The target is an SCP2 domain-containing protein from Alcaligenaceae, possibly just one domain of it.

Target sequence: MEPQAMPARDMSGAQLAQRFCSRALSFSRPRLVNMDMLLRFGAHPVLVRIRDGRVASAETPAAPLPSCDVSLQASEQAWSRFWLAVPEAGWHDIFALSKRGELSIQGNLQPLMAHLQFVKDLLAIPREAQA

Starting minibinder, 67 residues: SSKFSEEEIKEAMKDFSESRDHMSPDLLKQFKKFFKQLYKRLSAEGDENSEETRELLRKLRDLINDQ

Here is the predicted structure of the unmutated complex.
């Protein structure tokens, strides 16, 4: 009996982080994006180091408050809903989540604003495939 | 170039336009401030004889002033 792949909505913060990190290492775009982004899946942090449009590393930081340019934090449920194959309206967009207080964006937003589609594409890589 | 190109400015404007309806007033202010900085840079460093550059500056101005 083969175990079924766990859908994002049933995953813990650690499982969400593992899925993101495993997919992030192959993510790149032909664009000179350089930033350190801290993602928090509930209580589970992932520091993403982006160099020249490629994810150079994606890992749980050793320090509780690592240095980063920008951070995005949301609950496990919010990320799980965001990563559904077809998210509901209002759960598909990080700014809609932020406006409702479901996602917190903090820090230096300049590189995010300059490369918004890159960030949106990166954050969507755990998204489920359509059935 | 390592500088933010005219094509990258156009992309950032498109991304903003597609997302702005979801943004809080405070975030909208931050984006408009960012585009003002791009406008100033392009005005100072762009080819003022280029029609493409003048059109991009006009579009940036409209975006910055749009409610």
């Amino acid at each position: 009996m083969e175990p079924q792949a766990m859908p994002a909505r049933d995953m813990s913060g650690a499982q969400l982080a593992q899925r993101f990190c495993s997919r992030a290492l192959s993510f790149s775009r032909p664009r000179l994006v350089n930033m350190d982004m801290l993602l928090r899946f509930g209580a589970h942090p992932v520091l993403v180091r982006i160099r020249d449009g490629r994810v150079a590393s994606a890992e749980t930081p050793a320090a509780p408050l690592p240095s980063c340019d920008v951070s995005l934090q949301a609950s496990e449920q919010a990320w799980s809903r965001f990563w559904l194959a077809v998210p509901e309206a209002g759960w598909h967009d990080i700014f809609a989540l932020s406006k409702r207080g479901e996602l917190s964006i903090q820090g230096n937003l300049q590189p995010l604003m300059a490369h918004l589609q890159f960030v949106k594409d990166l954050l969507a890589i755990p998204r489920e495939a359509q059935a | 170039s390592s500088k933010f190109s005219e094509e990258e400015i156009k992309e950032a404007m498109k991304d903003f336009s597609e997302s702005r309806d979801h943004m809080s007033p405070d975030l909208l202010k931050q984006f408009k401030k960012f585009f003002k900085q791009l406008y100033k840079r392009l005005s100072a460093e762009g080819d003022e004889n280029s029609e493409e550059t003048r059109e991009l500056l006009r579009k940036l101005r409209d975006l910055i002033n749009d409610q």

The site combines a hydrophobic patch on the target's helices (F95, A96, L109, M113, A114 and L116) with polar neighbors, including R31, H92, D93, Q117 and K120. The binder lays two helices across it. Every structure and binding effect here is predicted from computer models, not measured.

Each candidate carries two binder mutations and is compared with the incumbent, the best design so far.

## Candidate 1

In the starting binder, H22 rests against target D93, F95 and A96, and F31 against target F95, M113 and L116. Would H22→R with F31→M make predicted binding worse or better?

Much worse. No reliable bound arrangement emerges, so contacts cannot explain the result, though both mutations remove rings that lay against target F95.

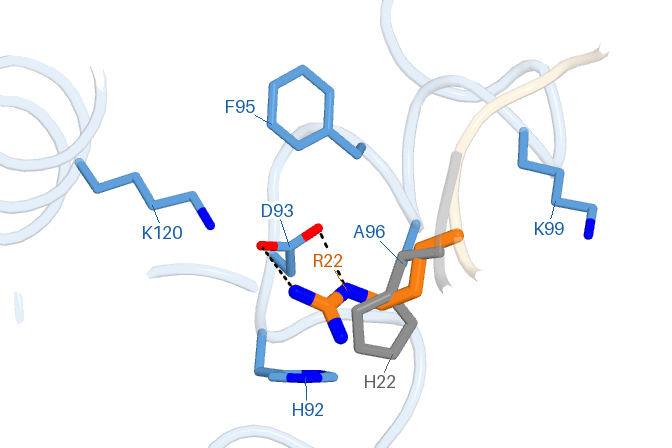
H22→R beside target H92, D93, F95 and A96, with the old side chain gray, the new one orange and target residues blue. Dashes in these pictures mark polar contacts in a single prediction; only those that persist from model to model count as bonds in the text.

## Candidate 2

E11→L removes a salt bridge to target R31, and H22→Y replaces the ring beside target D93, F95 and A96. This candidate and the incumbent are predicted to bind about equally: true or false?

False; the candidate is predicted to bind better and becomes the incumbent. L11 lies against target R31. Y22 keeps histidine's contacts and also touches and hydrogen-bonds to target H92. Its longer reach may help, though the two effects are not separated.

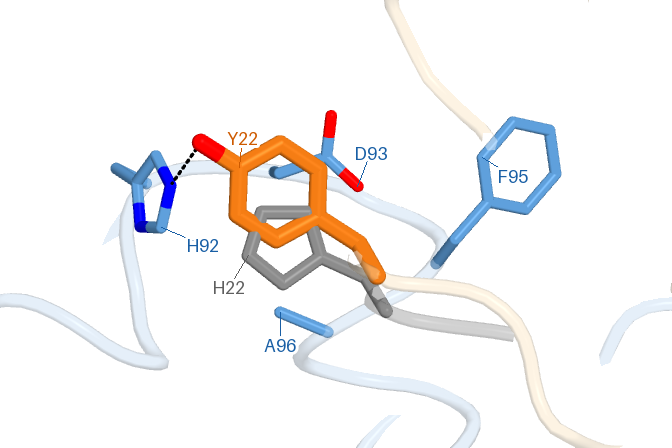
H22→Y with target H92, D93, F95 and A96.

## Candidate 3

F31→L and F34→L alter the second helix, where F31 covers target F95, M113 and L116, and F34 meets target M113 and A114. Is predicted binding preserved, improved or reduced?

Sharply reduced. L31 touches target L109 and M113, L34 moves to target Q110, and the first helix loses contacts with target R31 and Q117. Leucine is hydrophobic too, but apparently cannot reproduce the fit of these broad rings.

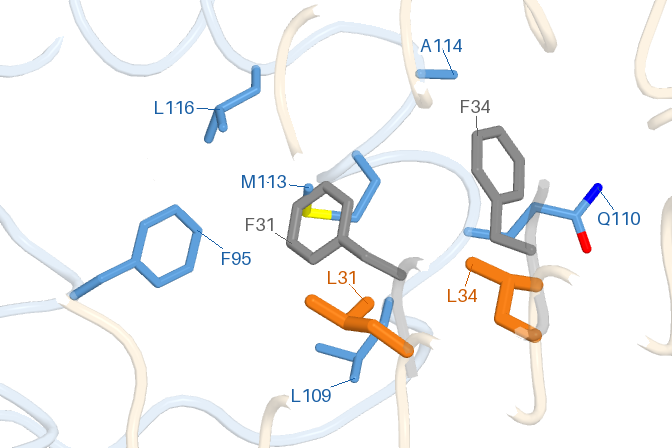
F31→L and F34→L with target F95, L109, Q110, M113, A114 and L116.

## Candidate 4

S24→E changes a loop residue grazing target K99, while F31→S replaces the ring on the hydrophobic patch. Would the candidate be expected to bind any differently?

Yes, far more weakly. E24 only brushes target S98, and S31 keeps target M113 but loses F95 and L116. A small polar side chain probably leaves the patch poorly covered.

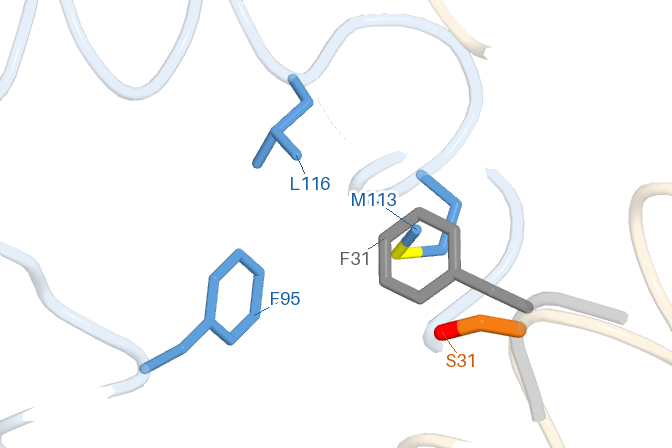
F31→S with target F95, M113 and L116.

## Candidate 5

Binder A12 sits against target A114, and Q30 skims target L109 and M113. Would A12→S with Q30→D be modelled as a worse binder or a better one?

A much worse one. S12 hydrogen-bonds to the backbone of target M113, and D30 remains peripheral. Extra polarity beside a hydrophobic surface may be costly, but these small contact changes hardly explain so large a loss.

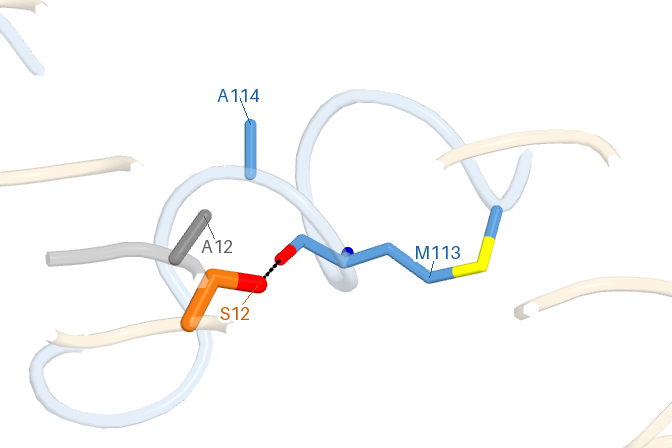
A12→S with target M113 and A114.

## Candidate 6

Binder D15 forms a salt bridge with target R31, touches L116 and Q117, and hydrogen-bonds to Q117's backbone. Binder S19 touches target F95 and hydrogen-bonds to K120. True or false: D15→N with S19→D leaves predicted binding about equal?

False; it is worse. N15 keeps its packing but loses both polar links. D19 gains a salt bridge to target K120 yet sits near the negative target D93, where repulsion may outweigh that gain.

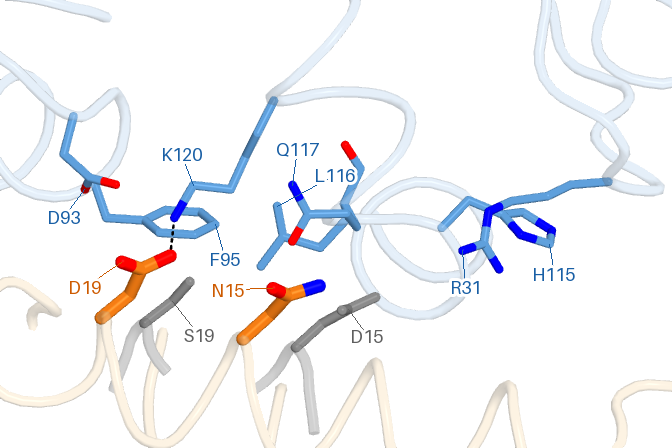
D15→N and S19→D with target R31, D93, F95, L116, Q117 and K120.

## Candidate 7

L11→E restores the original glutamate where leucine leans on target R31. D15→A removes the acid contacting target R31, L116 and Q117. Is modelled binding preserved, improved or reduced?

Improved, making this the incumbent, with Y22 retained. E11 forms a salt bridge with target R31 and touches Q117. A15 nestles against target L116 and Q117, its backbone hydrogen-bonding to K120, while binder S19 gains a hydrogen bond to target D93. Plausibly, alanine suits a tight spot while glutamate takes over the charge pairing.

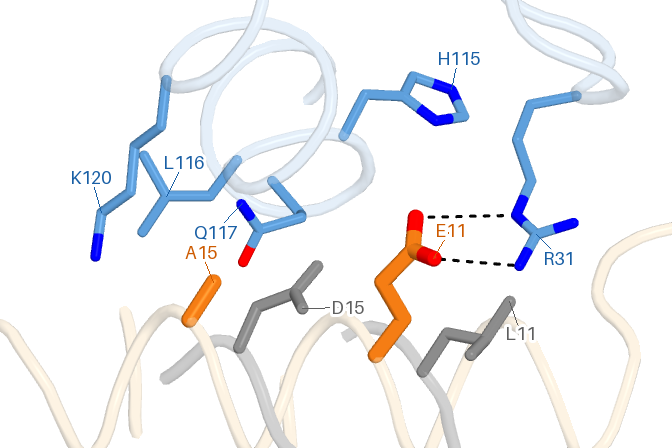
D15→A and L11→E with target R31, L116, Q117 and K120.

## Candidate 8

Binder L27 leans on target F95, and F34 covers target M113 and A114. Would L27→H with F34→A change how strongly the binder is predicted to hold on?

Yes, it holds far more weakly and shifts position. H27 scarcely reaches target F95, A34 keeps only target M113, and binder Y22 loses its hydrogen bond to target H92. Lost hydrophobic bulk is the likely cause.

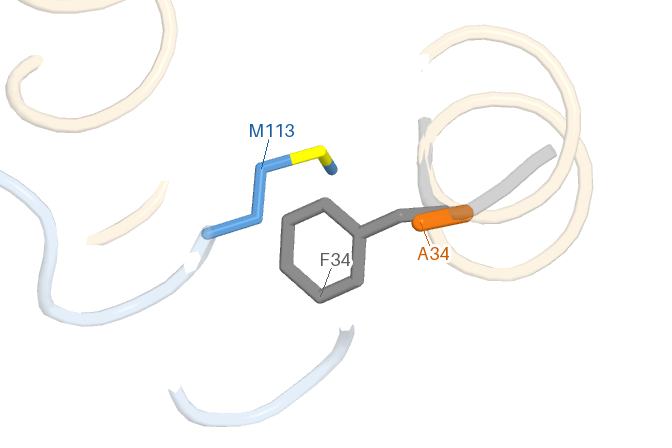
F34→A beside target M113, with the old binder laid onto the new pose.

## Candidate 9

S19→D replaces the serine that touches target F95 and hydrogen-bonds to D93 and K120. D66→S alters a tail residue with no lasting target contact. Would predicted binding get worse or better?

Worse. D19 again pairs with target K120 while approaching D93, and binder A15 loses its backbone hydrogen bond. With S66 also away from the interface, the clash of negative charges is the likelier culprit.

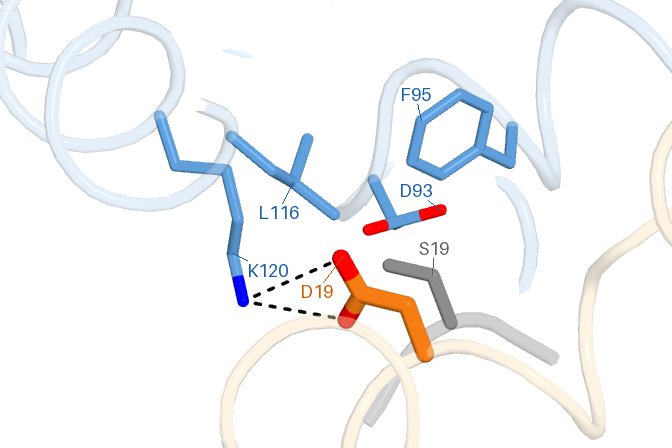
S19→D with target D93, F95, L116 and K120.

## Candidate 10

Binder M13 makes no steady contact, and L27 touches target F95. A candidate with M13→L and L27→M should bind about as well as the incumbent in the model: true or false?

True, and the incumbent stays. L13 remains off the interface, while M27 keeps target F95 and adds L109. Position 27 seems to accept another hydrophobic chain of similar size, without evident benefit from the added contact.

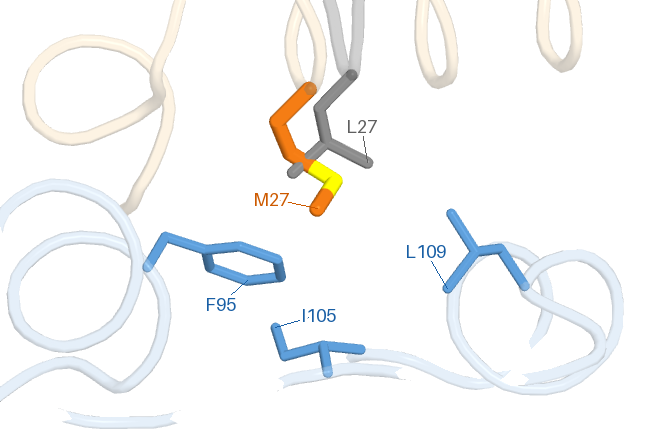
L27→M with target F95, I105 and L109.

## Candidate 11

E11→Q neutralizes the partner of target R31, and S19→H replaces the serine between target D93 and K120. Is predicted binding preserved, improved or reduced?

Greatly reduced, and the binder sits differently. Q11 moves to target A114. H19 touches target F95 and L116 and keeps a hydrogen bond to K120, but none to D93. Lost charge pairing and extra bulk may both contribute.

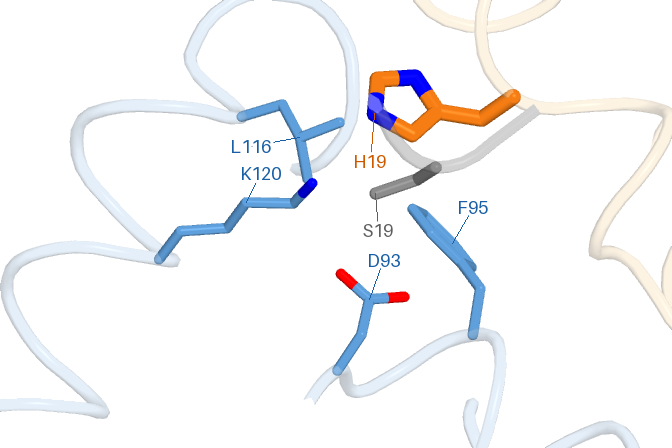
S19→H with target D93, F95, L116 and K120.

## Candidate 12

S19→M replaces the hydroxyl linking target D93 and K120, and M23→V changes a loop residue resting on target F95. Would computed binding differ from the incumbent's?

Yes, it is much weaker. M19 meets target F95 and L116 but makes neither hydrogen bond. V23 and binder Y22 both lose target F95. Methionine may crowd position 19, while valine seems too short for position 23.

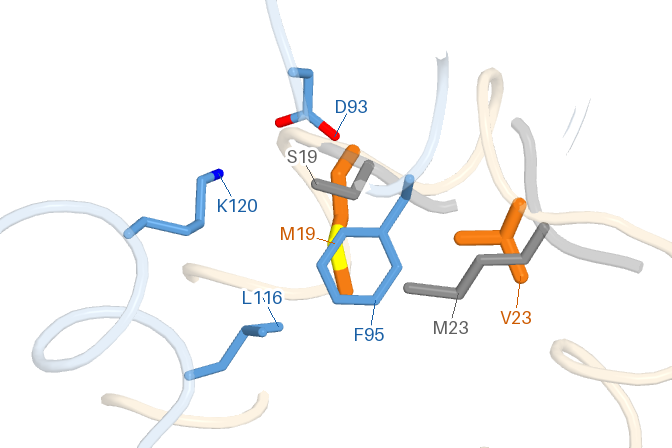
S19→M and M23→V with target D93, F95, L116 and K120.

## Candidate 13

Binder F4 touches target A114, while Q30 grazes target L109 and M113. Would F4→L with Q30→K make the binder worse or better in prediction?

Neither, so the incumbent stands. L4 still meets target A114, and K30 stays marginal. These edge positions apparently need neither an aromatic ring nor glutamine specifically.

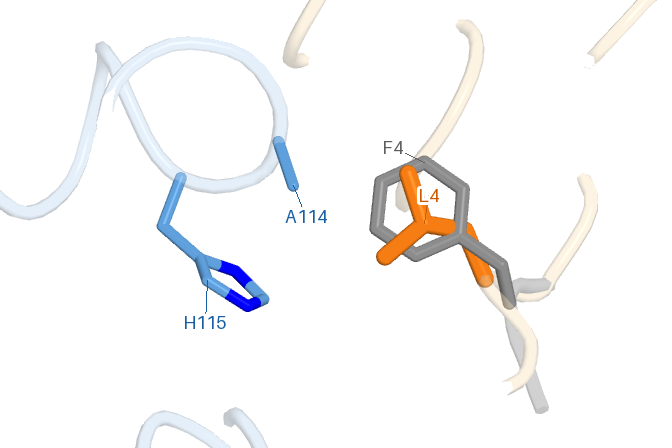
F4→L with target A114 and H115.

## Candidate 14

E18→I removes a salt bridge to target K120, and F31→N replaces the ring spanning target F95, M113 and L116. True or false: predicted binding stays about equal?

False; it is far worse. I18 makes no steady contact, and N31 hydrogen-bonds to the backbone of target G107 and L109. The binder shifts, breaking its E11 salt bridge to target R31. The new hydrogen bonds seem a poor substitute for hydrophobic coverage.

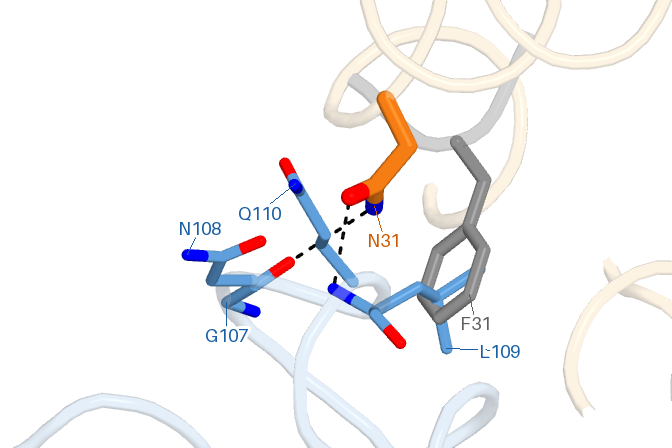
F31→N with target G107, N108, L109 and Q110, the old binder laid onto the new pose.

## Candidate 15

Binder A15 fits against target L116 and Q117, and S19 bridges target D93 and K120. Following A15→V and S19→R, is expected binding preserved, improved or reduced?

Severely reduced, with no dependable placement on the target. Both mutations enlarge small residues that lie close to the target, so crowding is plausible, though there are no contacts to confirm it.

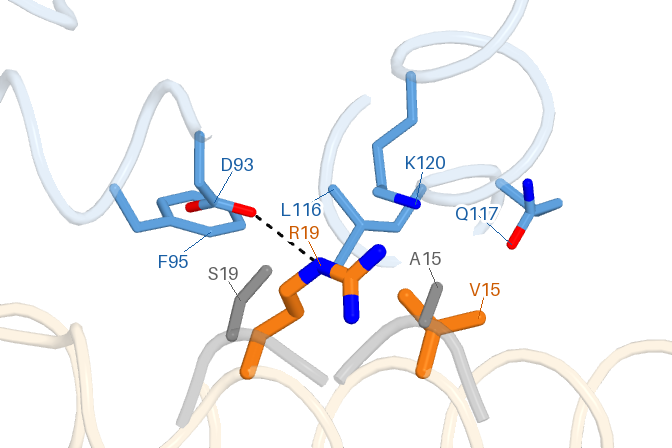
S19→R and A15→V with target D93, F95, L116, Q117 and K120.

## Candidate 16

A12→W changes an alanine that now just brushes target M113 and A114, and A15→K changes the one against target L116 and Q117. Would the candidate be predicted to bind any differently?

Yes, much more weakly. The model settles on no convincing complex, leaving the cause uncertain. This face of the first helix may lack room for such large side chains.

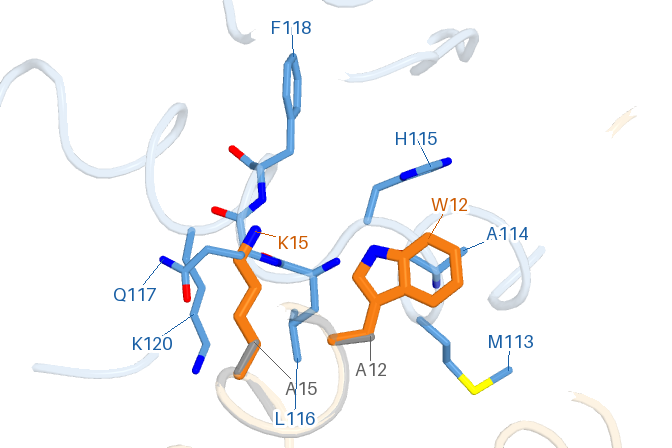
A15→K and A12→W, laid onto the earlier design's pose, with target M113, A114, L116, Q117 and K120.

## Candidate 17

Binder Q30 lies at the fringe of target L109 and M113, next to F31 on target F95, M113 and L116. Would Q30→H with F31→M worsen or improve modelled binding?

It worsens it. H30 and M31 both settle against target M113, but position 31 loses target F95 and L116. Flexible methionine apparently cannot span the patch as phenylalanine does.

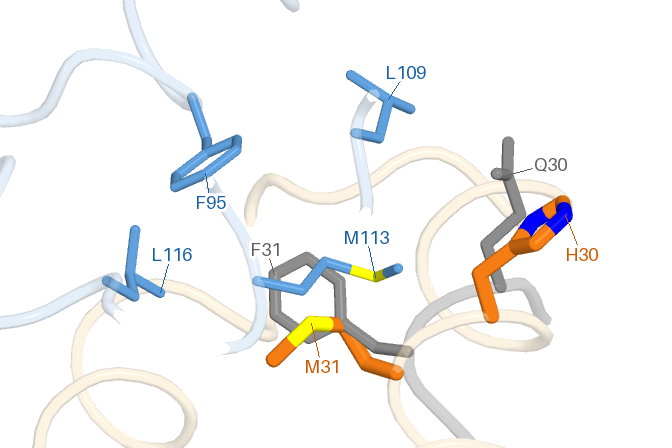
F31→M and Q30→H with target F95, L109, M113 and L116.

## Candidate 18

Binder E18 pairs with target K120, and M23 rests on target F95. With E18→Y and M23→L, predicted binding is about equal to the incumbent's: true or false?

True, and the incumbent is kept. Y18 only skims target D93 and K120, while L23 maintains the contact with target F95. The E18 salt bridge therefore looks dispensable, which suggests that candidate 14 suffered mainly from losing F31.

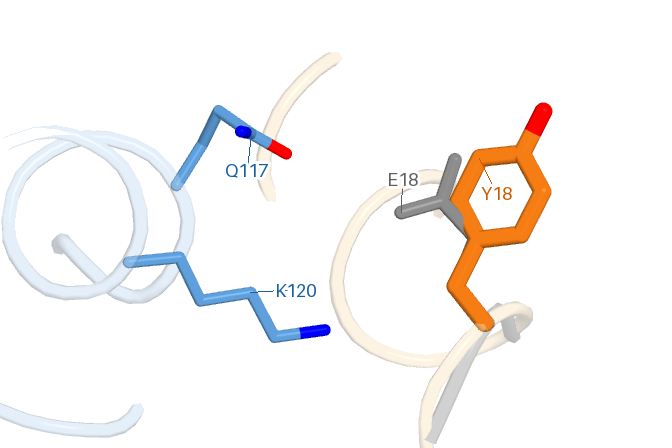
E18→Y with target Q117 and K120.

## Candidate 19

E11→Q alters the glutamate contacting target R31 and Q117, and A12→M the alanine near target M113 and A114. Is predicted binding preserved, improved or reduced?

Reduced. Q11 keeps target Q117 but holds R31 by a hydrogen bond instead of a salt bridge, and M12 presses against target A114. Either the lost charge or the added bulk could be responsible.

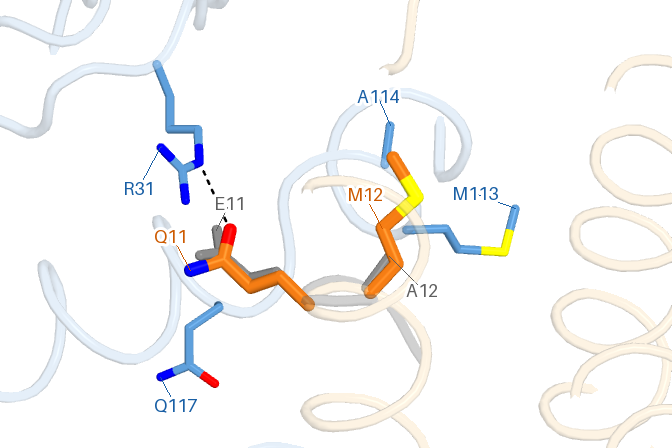
E11→Q and A12→M with target R31, M113, A114 and Q117.

## What the target asks of a binder

The best design overall is candidate 7, which is predicted to bind better than the start and has a confidently modelled interface. With position 11 back to glutamate, it differs from the start only by D15→A and H22→Y.

Final sequence: SSKFSEEEIKEAMKAFSESRDYMSPDLLKQFKKFFKQLYKRLSAEGDENSEETRELLRKLRDLINDQ

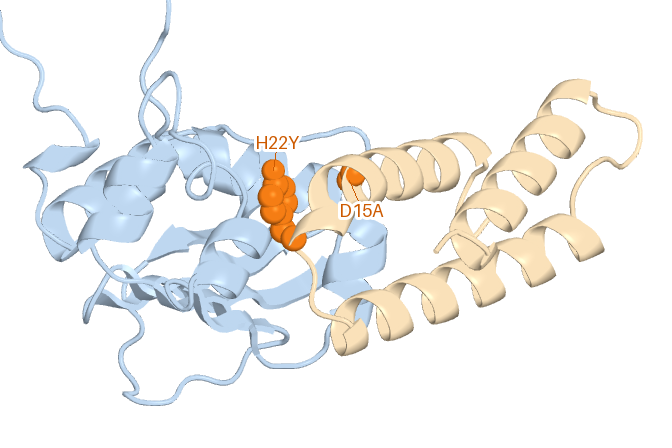
The final complex, with the target pale blue, the binder pale orange and the side chains that differ from the start as orange spheres.

Mutations came in pairs, so each position's preferences are inferred. The predictions favor phenylalanine at binder positions 31 and 34, covering target F95, M113, A114 and L116. Leucine or methionine at binder positions 23 and 27 supports the contact with target F95, and tyrosine at 22 extends it to target H92.

Along the first helix, they favor small residues: alanine at 12 and 15, and serine at 19 to hydrogen-bond with both target D93 and K120. Glutamate at 11 suits target R31, although leucine also appeared in an improved design. Binder positions 4, 13 and 18 each tolerate a replacement, and 30 accepts lysine.

The predictions argue against smaller or polar replacements for F31 and F34, bulk at 12, 15 or 19, and a negative charge at 19, where the binder lies beside target D93.